Mapping a minibinder's grip on a deazaflavin-dependent oxidoreductase

The target is a deazaflavin-dependent oxidoreductase of the nitroreductase family, from Actinomycetes. Structures and binding outcomes alike are computed from predicted complexes; none has been measured.

Target sequence: MLTTRGRRTGALRRTALIYGRDGENYLLVASNGGADRHPAWYLNLTADPAVTVQVGSEVFAATARTADAAEKAALWERMTEVFPRYDLYRTKTERDLPLVILARV

Starting binder sequence: SDEVEELRESLDDLINHYMENRDPIERNSELRKLFREQMEQLYQELLEAAPESERERIRREYERILRELFS

In silico complex, binder last:
Amino acid sequence: MLTTRGRRTGALRRTALIYGRDGENYLLVASNGGADRHPAWYLNLTADPAVTVQVGSEVFAATARTADAAEKAALWERMTEVFPRYDLYRTKTERDLPLVILARV
Amino acid sequence: SDEVEELRESLDDLINHYMENRDPIERNSELRKLFREQMEQLYQELLEAAPESERERIRREYERILRELFS
């Protein structure tokens, strides 16, 4: 579960997401099923990178950031090893698919 | 309203995310339950935030989708 601050209202918004891992970090892909826009949780965390993460019974604060091109290239296989369909989605959309790194605070 | 718009976006995005990842989510009954519960939570928040005049339309749209995903 990811909690972000809503960019329009400032209210906390919670969603369920599949995720990958890289050591102590968590990885998210901001795809939206071929929609024309980024998902709201991504727009929220780009406006305010202070997020809350829940994994199982553990809840913790994290800082979200968008991976740069080199990081994305290095980490993409971590996502596709668990979720191979992200390679298919990358070829179906013209927009960039951001990779988000969640670093535990 | 900004709240209604924000909640609708969140719910639509969660549905899209579920559909993109349907196979791995549905293979795990605990994960499927987690997604269902979060969609229901957002749906109820959207209904509560929406004007009374829009609630029946919102019910028709989302209850059909949720029934198709989880029944």

The starting design is a small helical protein. Its first helix supplies most of the modelled contacts. Near the start of that helix, the binder's Glu5, Glu6 and Glu9 meet the target's arginines at 7, 8 and 13. Further along, Asp13 pairs with the target's Arg37, Asn16 and Glu20 reach the loop around Asn32 and Gly33, and His17, Asn21 and Ile25 lie against Ile18. The second helix adds Leu34, Phe35 and Gln38, which rest near the target's Met1 and Ala16. Each mutant below is compared with the working design, the best found so far.

1. Problem: Are E20A and Q38H, made together, expected to be affinity-enhancing or affinity-reducing?
Solution: Expected to be reducing, so the working design stays as it is. Glu20 hydrogen-bonds to the target's Ser31 and to the backbone of Gly33; Ala20 keeps only contact with Tyr89, helped by a bond from its own backbone. His38 holds Gln38's bond to the backbone of Arg14 and still touches Met1 and Thr15. The lost polar side chain at 20 may explain the drop, though the edits are not separated.

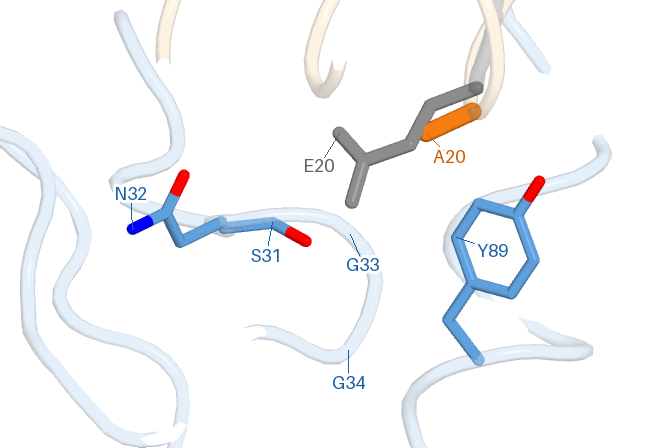
Close-up of E20A, with the old side chain gray, the new one orange, and the target's Ser31, Asn32, Gly33, Gly34 and Tyr89 blue. Here and below, any dashes link polar atoms that lie close in one sampled model; the text counts only contacts that most of the models share.

2. Problem: How does the mutant with D13M and E20F fare against the target compared with the working design?
Solution: It is predicted to fare far worse, and it is set aside. Asp13 has a salt bridge with the target's Arg37 and hydrogen bonds to Asn32 and the backbone of Ala40, while Glu20 bonds at Ser31 and Gly33. With both replaced, the model no longer places the binder reliably, so no new contacts can be read. Swapping two acids for hydrophobic side chains probably removes needed polar pairing, but the share of each is unknown.

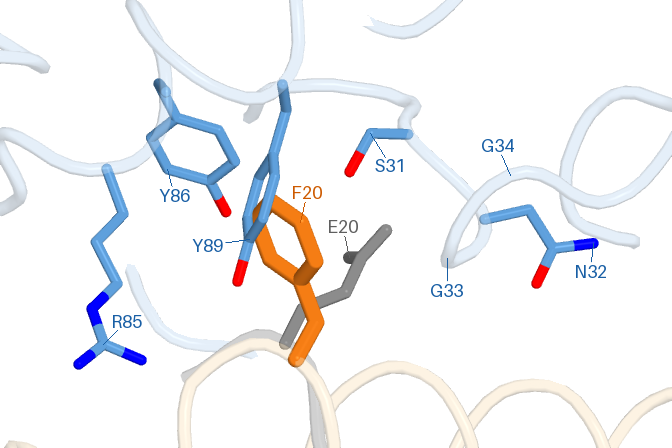
Close-up of E20F, laid onto the earlier design's pose, with the target's Ser31, Asn32, Gly33, Gly34, Arg85, Tyr86 and Tyr89.

3. Problem: Rate N21H with P24Q as a modification to the binder's binding.
Solution: Beneficial, most likely, and both edits enter the working design. Asn21 touches only the target's Ile18; His21 also reaches Phe83 and Tyr86 and hydrogen-bonds to Tyr86. At 24, proline's contact with Phe83 gives way to glutamine's contact with Ile18. A larger side chain that is both aromatic and polar plausibly suits this patch, although the pair is tested only together.

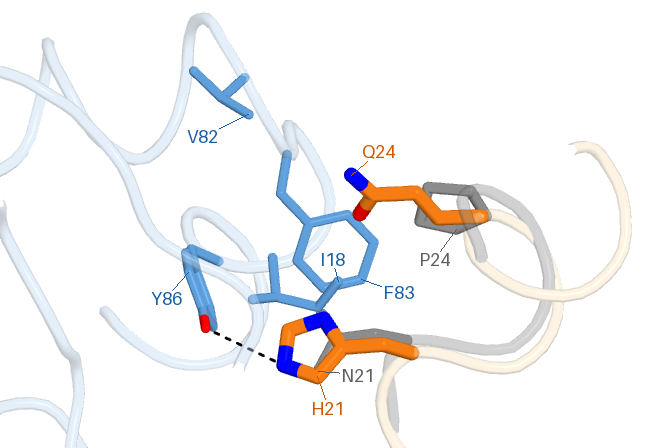
Close-up of N21H and P24Q, with the target's Ile18, Val82, Phe83 and Tyr86.

4. Problem: Suppose E20S and F35K were present. Would this binder become a poorer binder of the target?
Solution: Yes, a much poorer one by prediction, so neither edit is kept. Ser20 loses Glu20's bonds to the target's Ser31 and Gly33, keeping contact only with Tyr89. Phe35 lies across Ala16, Leu17 and Ile18; Lys35 touches Ala16 alone, with a bond to its backbone. Putting a charged side chain on a hydrophobic patch is a likely cost, but the serine may contribute too.

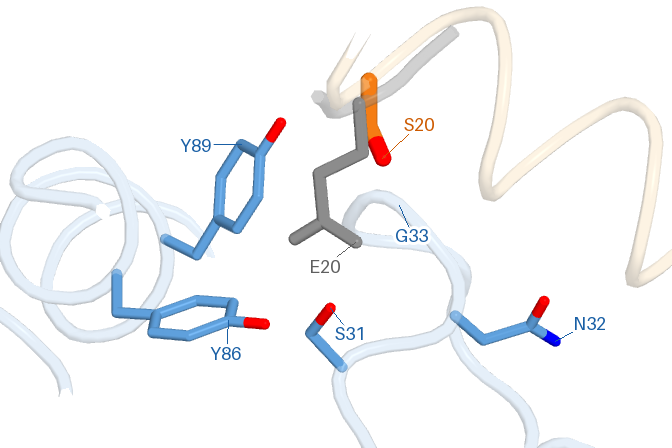
Close-up of E20S, with the target's Ser31, Asn32, Gly33, Tyr86 and Tyr89.

5. Problem: Is the mutant carrying E5Y and L34W worse at binding the target than the working design?
Solution: Yes, it is far worse by prediction, and the working design is unchanged. Tyr5 still touches the target's Arg8 but gives up Glu5's salt bridge with it. Trp34 spreads from Met1 onto Arg14, Thr15 and Ala16, a wider contact than Leu34 makes. Nearby, Glu9 loses its salt bridge with Arg8. The contacts do not explain so large a fall, particularly given what the tryptophan gains.

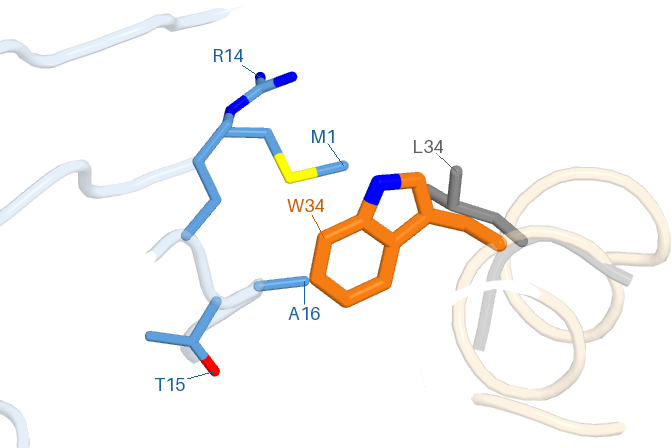
Close-up of L34W, with the old binder laid onto the new pose and the target's Met1, Arg14, Thr15 and Ala16.

6. Problem: Are H17Y and Q38Y together expected to be affinity-enhancing or affinity-reducing?
Solution: Expected to be strongly reducing; both are dropped. Tyr17 keeps the bond to the backbone of the target's Ile18 and the contact with Leu17, but no longer lies against Ile18's side chain. Tyr38 loses Gln38's bond to the backbone of Arg14 and its contact with Thr15, and touches Met1 and Ala16 instead. The bulkier rings may fit this surface poorly, and the trial cannot say which matters more.

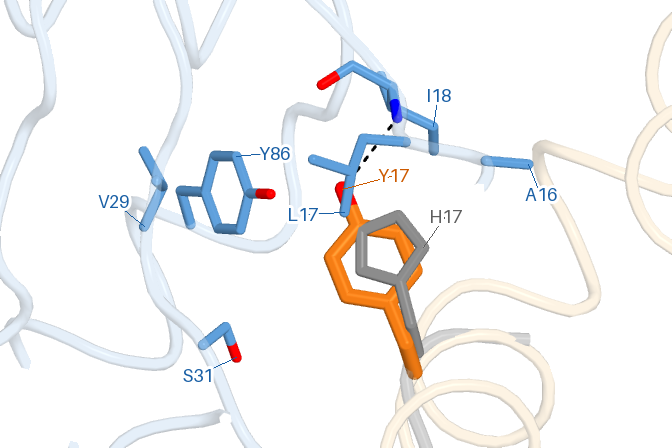
Close-up of H17Y, with the target's Ala16, Leu17, Ile18, Val29, Ser31 and Tyr86.

7. Problem: How does the mutant with E20Y and Q24K fare against the target compared with the working design?
Solution: It is predicted to fare about equally, so the working design is retained. Tyr20 gives up Glu20's hydrogen bonds to the target's Ser31 and Gly33 but lies against Gly33 and Tyr86. Lys24 keeps glutamine's contact with Ile18. Elsewhere the binder's Asp23 gains a salt bridge with Arg85. These gains may offset the lost bonds.

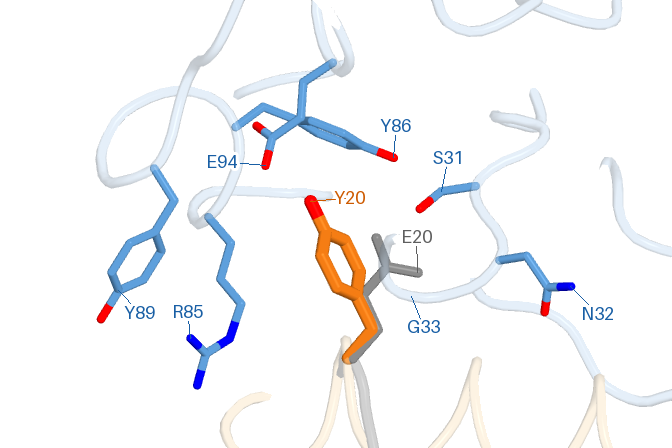
Close-up of E20Y, with the target's Ser31, Asn32, Gly33, Arg85, Tyr86, Tyr89 and Glu94.

8. Problem: Rate H21V with L31V as a modification to the binder's binding.
Solution: Harmful, most likely, and His21 and Leu31 remain. Val21 still meets the target's Ile18 and Phe83 but loses both the contact and the hydrogen bond with Tyr86. Leu31 only grazes Ile18, and Val31 has no lasting contact at all. Valine is smaller than histidine and cannot hydrogen-bond through its side chain, which probably contributes.

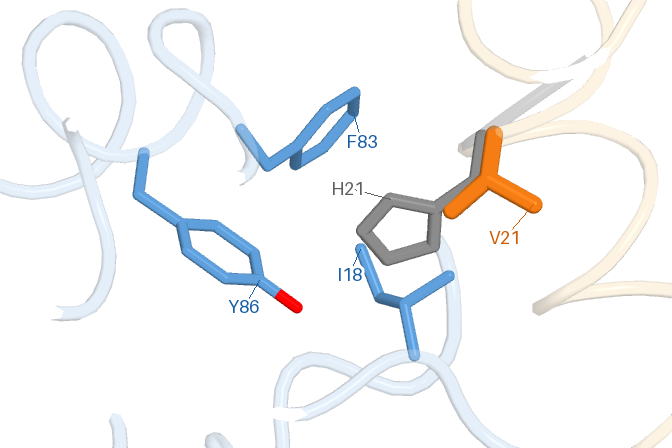
Close-up of H21V, with the target's Ile18, Phe83 and Tyr86.

9. Problem: Suppose E3R and H21F were present. Would this binder become a poorer binder of the target?
Solution: Yes, a poorer one by prediction, so both edits are left out. Phe21 keeps histidine's contacts with the target's Ile18, Phe83 and Tyr86 but not the hydrogen bond to Tyr86. Arg3 replaces an acid that lies close to Thr9 and Arg13, bringing positive charge near positive charge. That repulsion is a plausible cause, though not an isolated one.

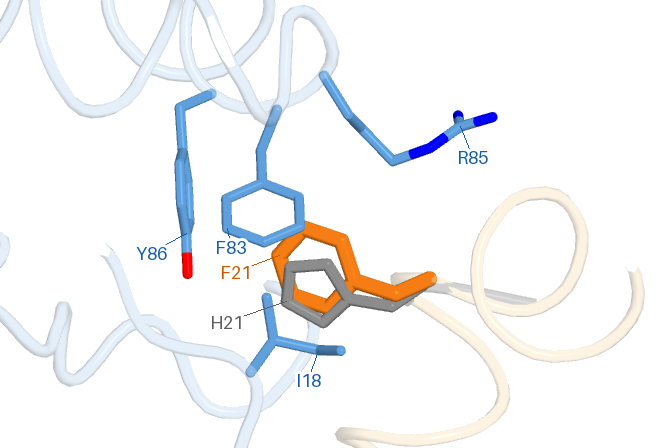
Close-up of H21F, with the target's Ile18, Phe83, Arg85 and Tyr86.

10. Problem: Is the mutant carrying E9R and E20Q worse at binding the target than the working design?
Solution: Yes, it is far worse by prediction, and nothing is carried forward. Glu9 forms salt bridges with the target's Arg7 and Arg8, and Glu20 bonds to Ser31 and Gly33. With the edits the binder has no trustworthy modelled position, so the new side chains' contacts are unknown. An arginine at 9 would face like charge, a likely problem, but the part played by Gln20 is unresolved.

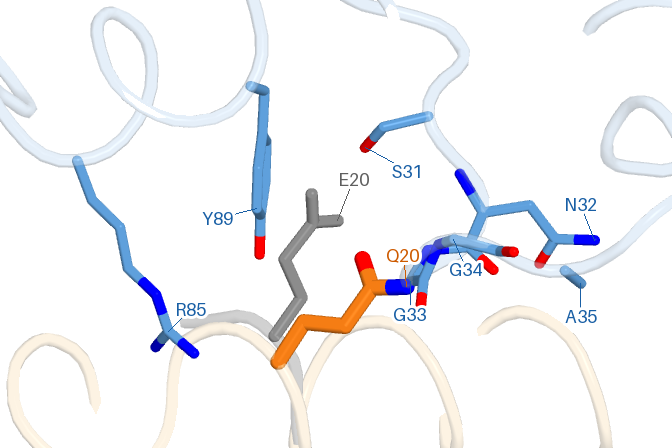
Close-up of E20Q, laid onto the earlier design's pose, with the target's Ser31, Asn32, Gly33, Gly34, Ala35, Arg85 and Tyr89.

11. Problem: Are N16D and H21L together expected to be affinity-enhancing or affinity-reducing?
Solution: Expected to be strongly reducing, so the working design stands. Asp16 loses Asn16's hydrogen bond to the target's Asn32 and only skims it. Leu21 covers Ile18, Phe83, Arg85 and Tyr86, yet lacks histidine's bond to Tyr86. Two lost polar links may outweigh the added hydrophobic contact; which loss counts more is not shown.

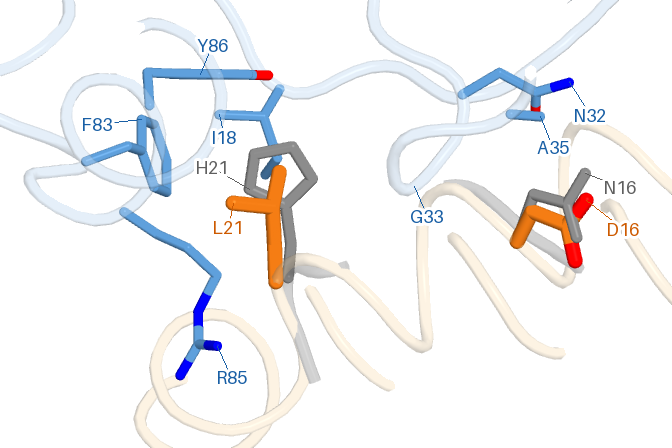
Close-up of H21L and N16D, with the target's Ile18, Asn32, Gly33, Ala35, Phe83, Arg85 and Tyr86.

12. Problem: How does the mutant with E5K and Q38D fare against the target compared with the working design?
Solution: It is predicted to fare about equally, and it is not adopted. Lys5 swaps a salt bridge with the target's Arg8 for like charge beside it. Asp38 gains a salt bridge with Arg14 and bonds to the backbone of Ala16 rather than that of Arg14. The new charge pair at 38 may balance the one lost at 5.

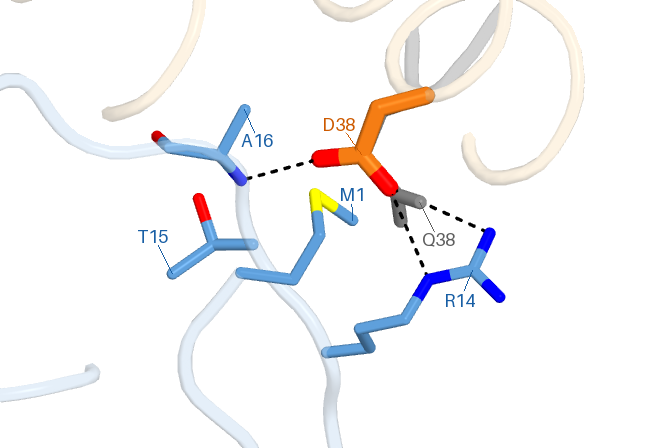
Close-up of Q38D, with the target's Met1, Arg14, Thr15 and Ala16.

13. Problem: Rate L7V with S10D as a modification to the binder's binding.
Solution: Beneficial, most likely, and both edits join the working design. Leu7 lies against the target's Arg13, which Val7 hardly meets. Ser10 is only marginally in contact, whereas Asp10 forms a salt bridge with Arg13; Glu6 gives up its own salt bridge there but stays in contact. An acid facing an arginine is a plausible source of the gain, though L7V is not tested apart.

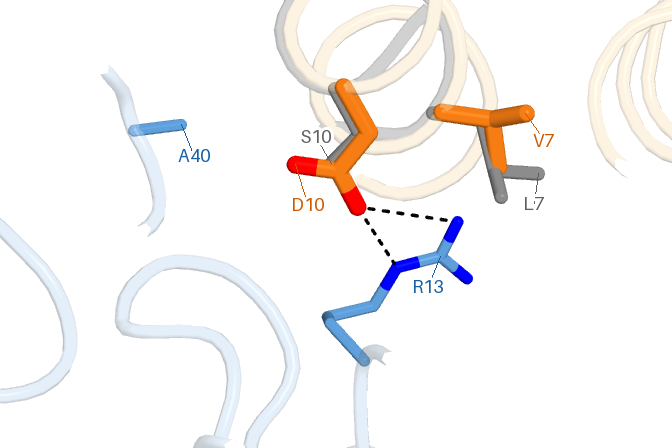
Close-up of S10D and L7V, with the target's Arg13 and Ala40.

14. Problem: Suppose E3D and H21F were present. Would this binder become a poorer binder of the target?
Solution: No, about as good as before by prediction, so the working design does not change. Asp3 keeps glutamate's negative charge and its faint contact with the target's Thr9. Phe21 again loses the bond to Tyr86 while covering Ile18, Phe83 and Tyr86, now with Arg85 as well. Its broad aromatic contact may make up for the missing bond.

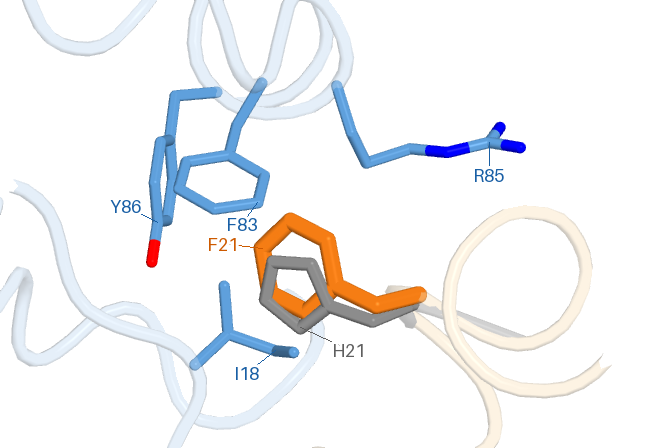
Close-up of H21F, with the target's Ile18, Phe83, Arg85 and Tyr86.

15. Problem: Is the mutant carrying Q38N and E40Y worse at binding the target than the working design?
Solution: No, it is better by prediction, and it becomes the working design. Gln38 bonds to the backbone of the target's Arg14; Asn38 bonds to the backbones of both Arg14 and Ala16, keeping contact with Met1 but not Thr15. Leu34 now also meets Ala16. Neither Glu40 nor Tyr40 has a lasting contact with the target. The extra bond at 38 may help, but the role of Tyr40 is unexplained.

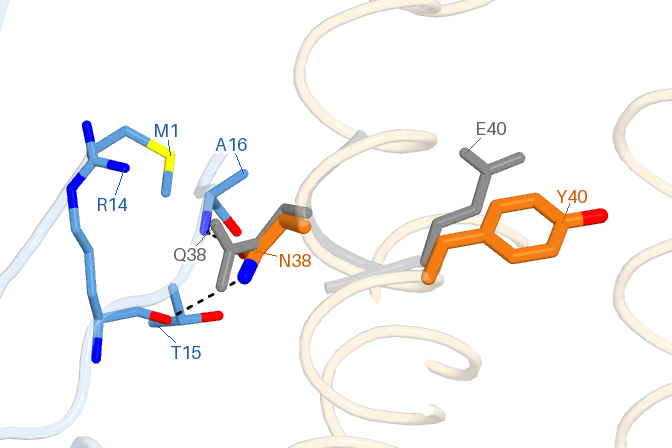
Close-up of Q38N and E40Y, with the target's Met1, Arg14, Thr15 and Ala16.

16. Problem: Are E9Y and F35M together expected to be affinity-enhancing or affinity-reducing?
Solution: Expected to be strongly reducing, and both are rejected. Tyr9 loses Glu9's salt bridges with the target's Arg7 and Arg8 and lies against Arg37 instead. Met35 keeps Ala16 and Leu17 but loses Ile18. An uncharged tyrosine cannot replace glutamate's charge pairing, a likely part of the cost, with the methionine's share unknown.

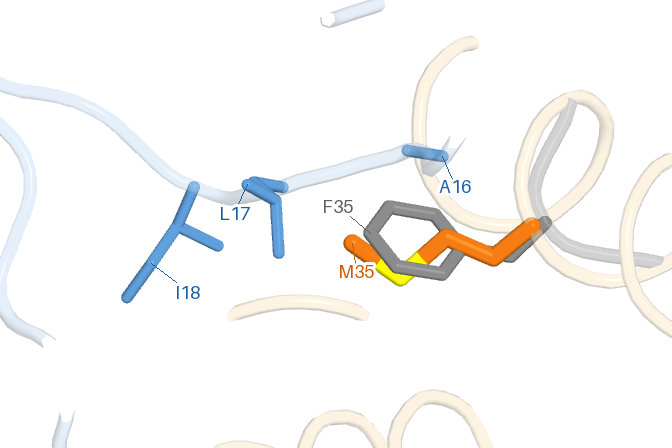
Close-up of F35M, with the target's Ala16, Leu17 and Ile18.

The best design overall carries N21H, P24Q, L7V, S10D, Q38N and E40Y, and is predicted to bind far better than the start.

Final binder sequence: SDEVEEVREDLDDLINHYMEHRDQIERNSELRKLFRENMYQLYQELLEAAPESERERIRREYERILRELFS

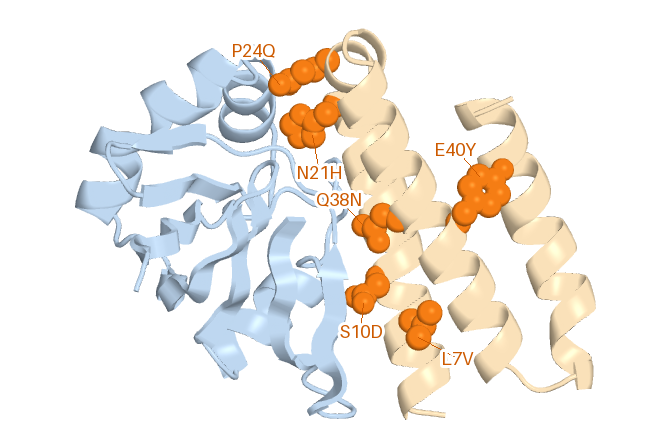
The whole final complex, with the target pale blue, the binder pale orange, and the side chains that differ from the start shown as orange spheres.

What this target wants from a binder, as far as the predictions show, is acid facing its arginines. They favor glutamate at 9 and aspartate at 10 and 13, and they disfavor arginine at 3 or 9, always with a second edit present. Position 5 is less clear: lysine is tolerated alongside Q38D. At 20, glutamate is the safest choice; alanine, serine, glutamine and phenylalanine all appear in weaker mutants, while tyrosine holds level in its pair.

Around the target's Ile18, Phe83 and Tyr86, the predictions favor a broad aromatic at 21. Histidine serves well, phenylalanine can match it, and valine and leucine appear only in losing pairs. Phenylalanine at 35 suits the patch from Ala16 to Ile18, where lysine and methionine both accompany large losses. At 38, a compact polar side chain that bonds to the backbone of Arg14 or Ala16 looks best, with asparagine ahead and tyrosine a poor prospect. Asn16 and His17 are best left alone, since the one mutant altering each falls far behind. Because every mutant combines two edits, these preferences are leads for single-edit tests, not settled rules.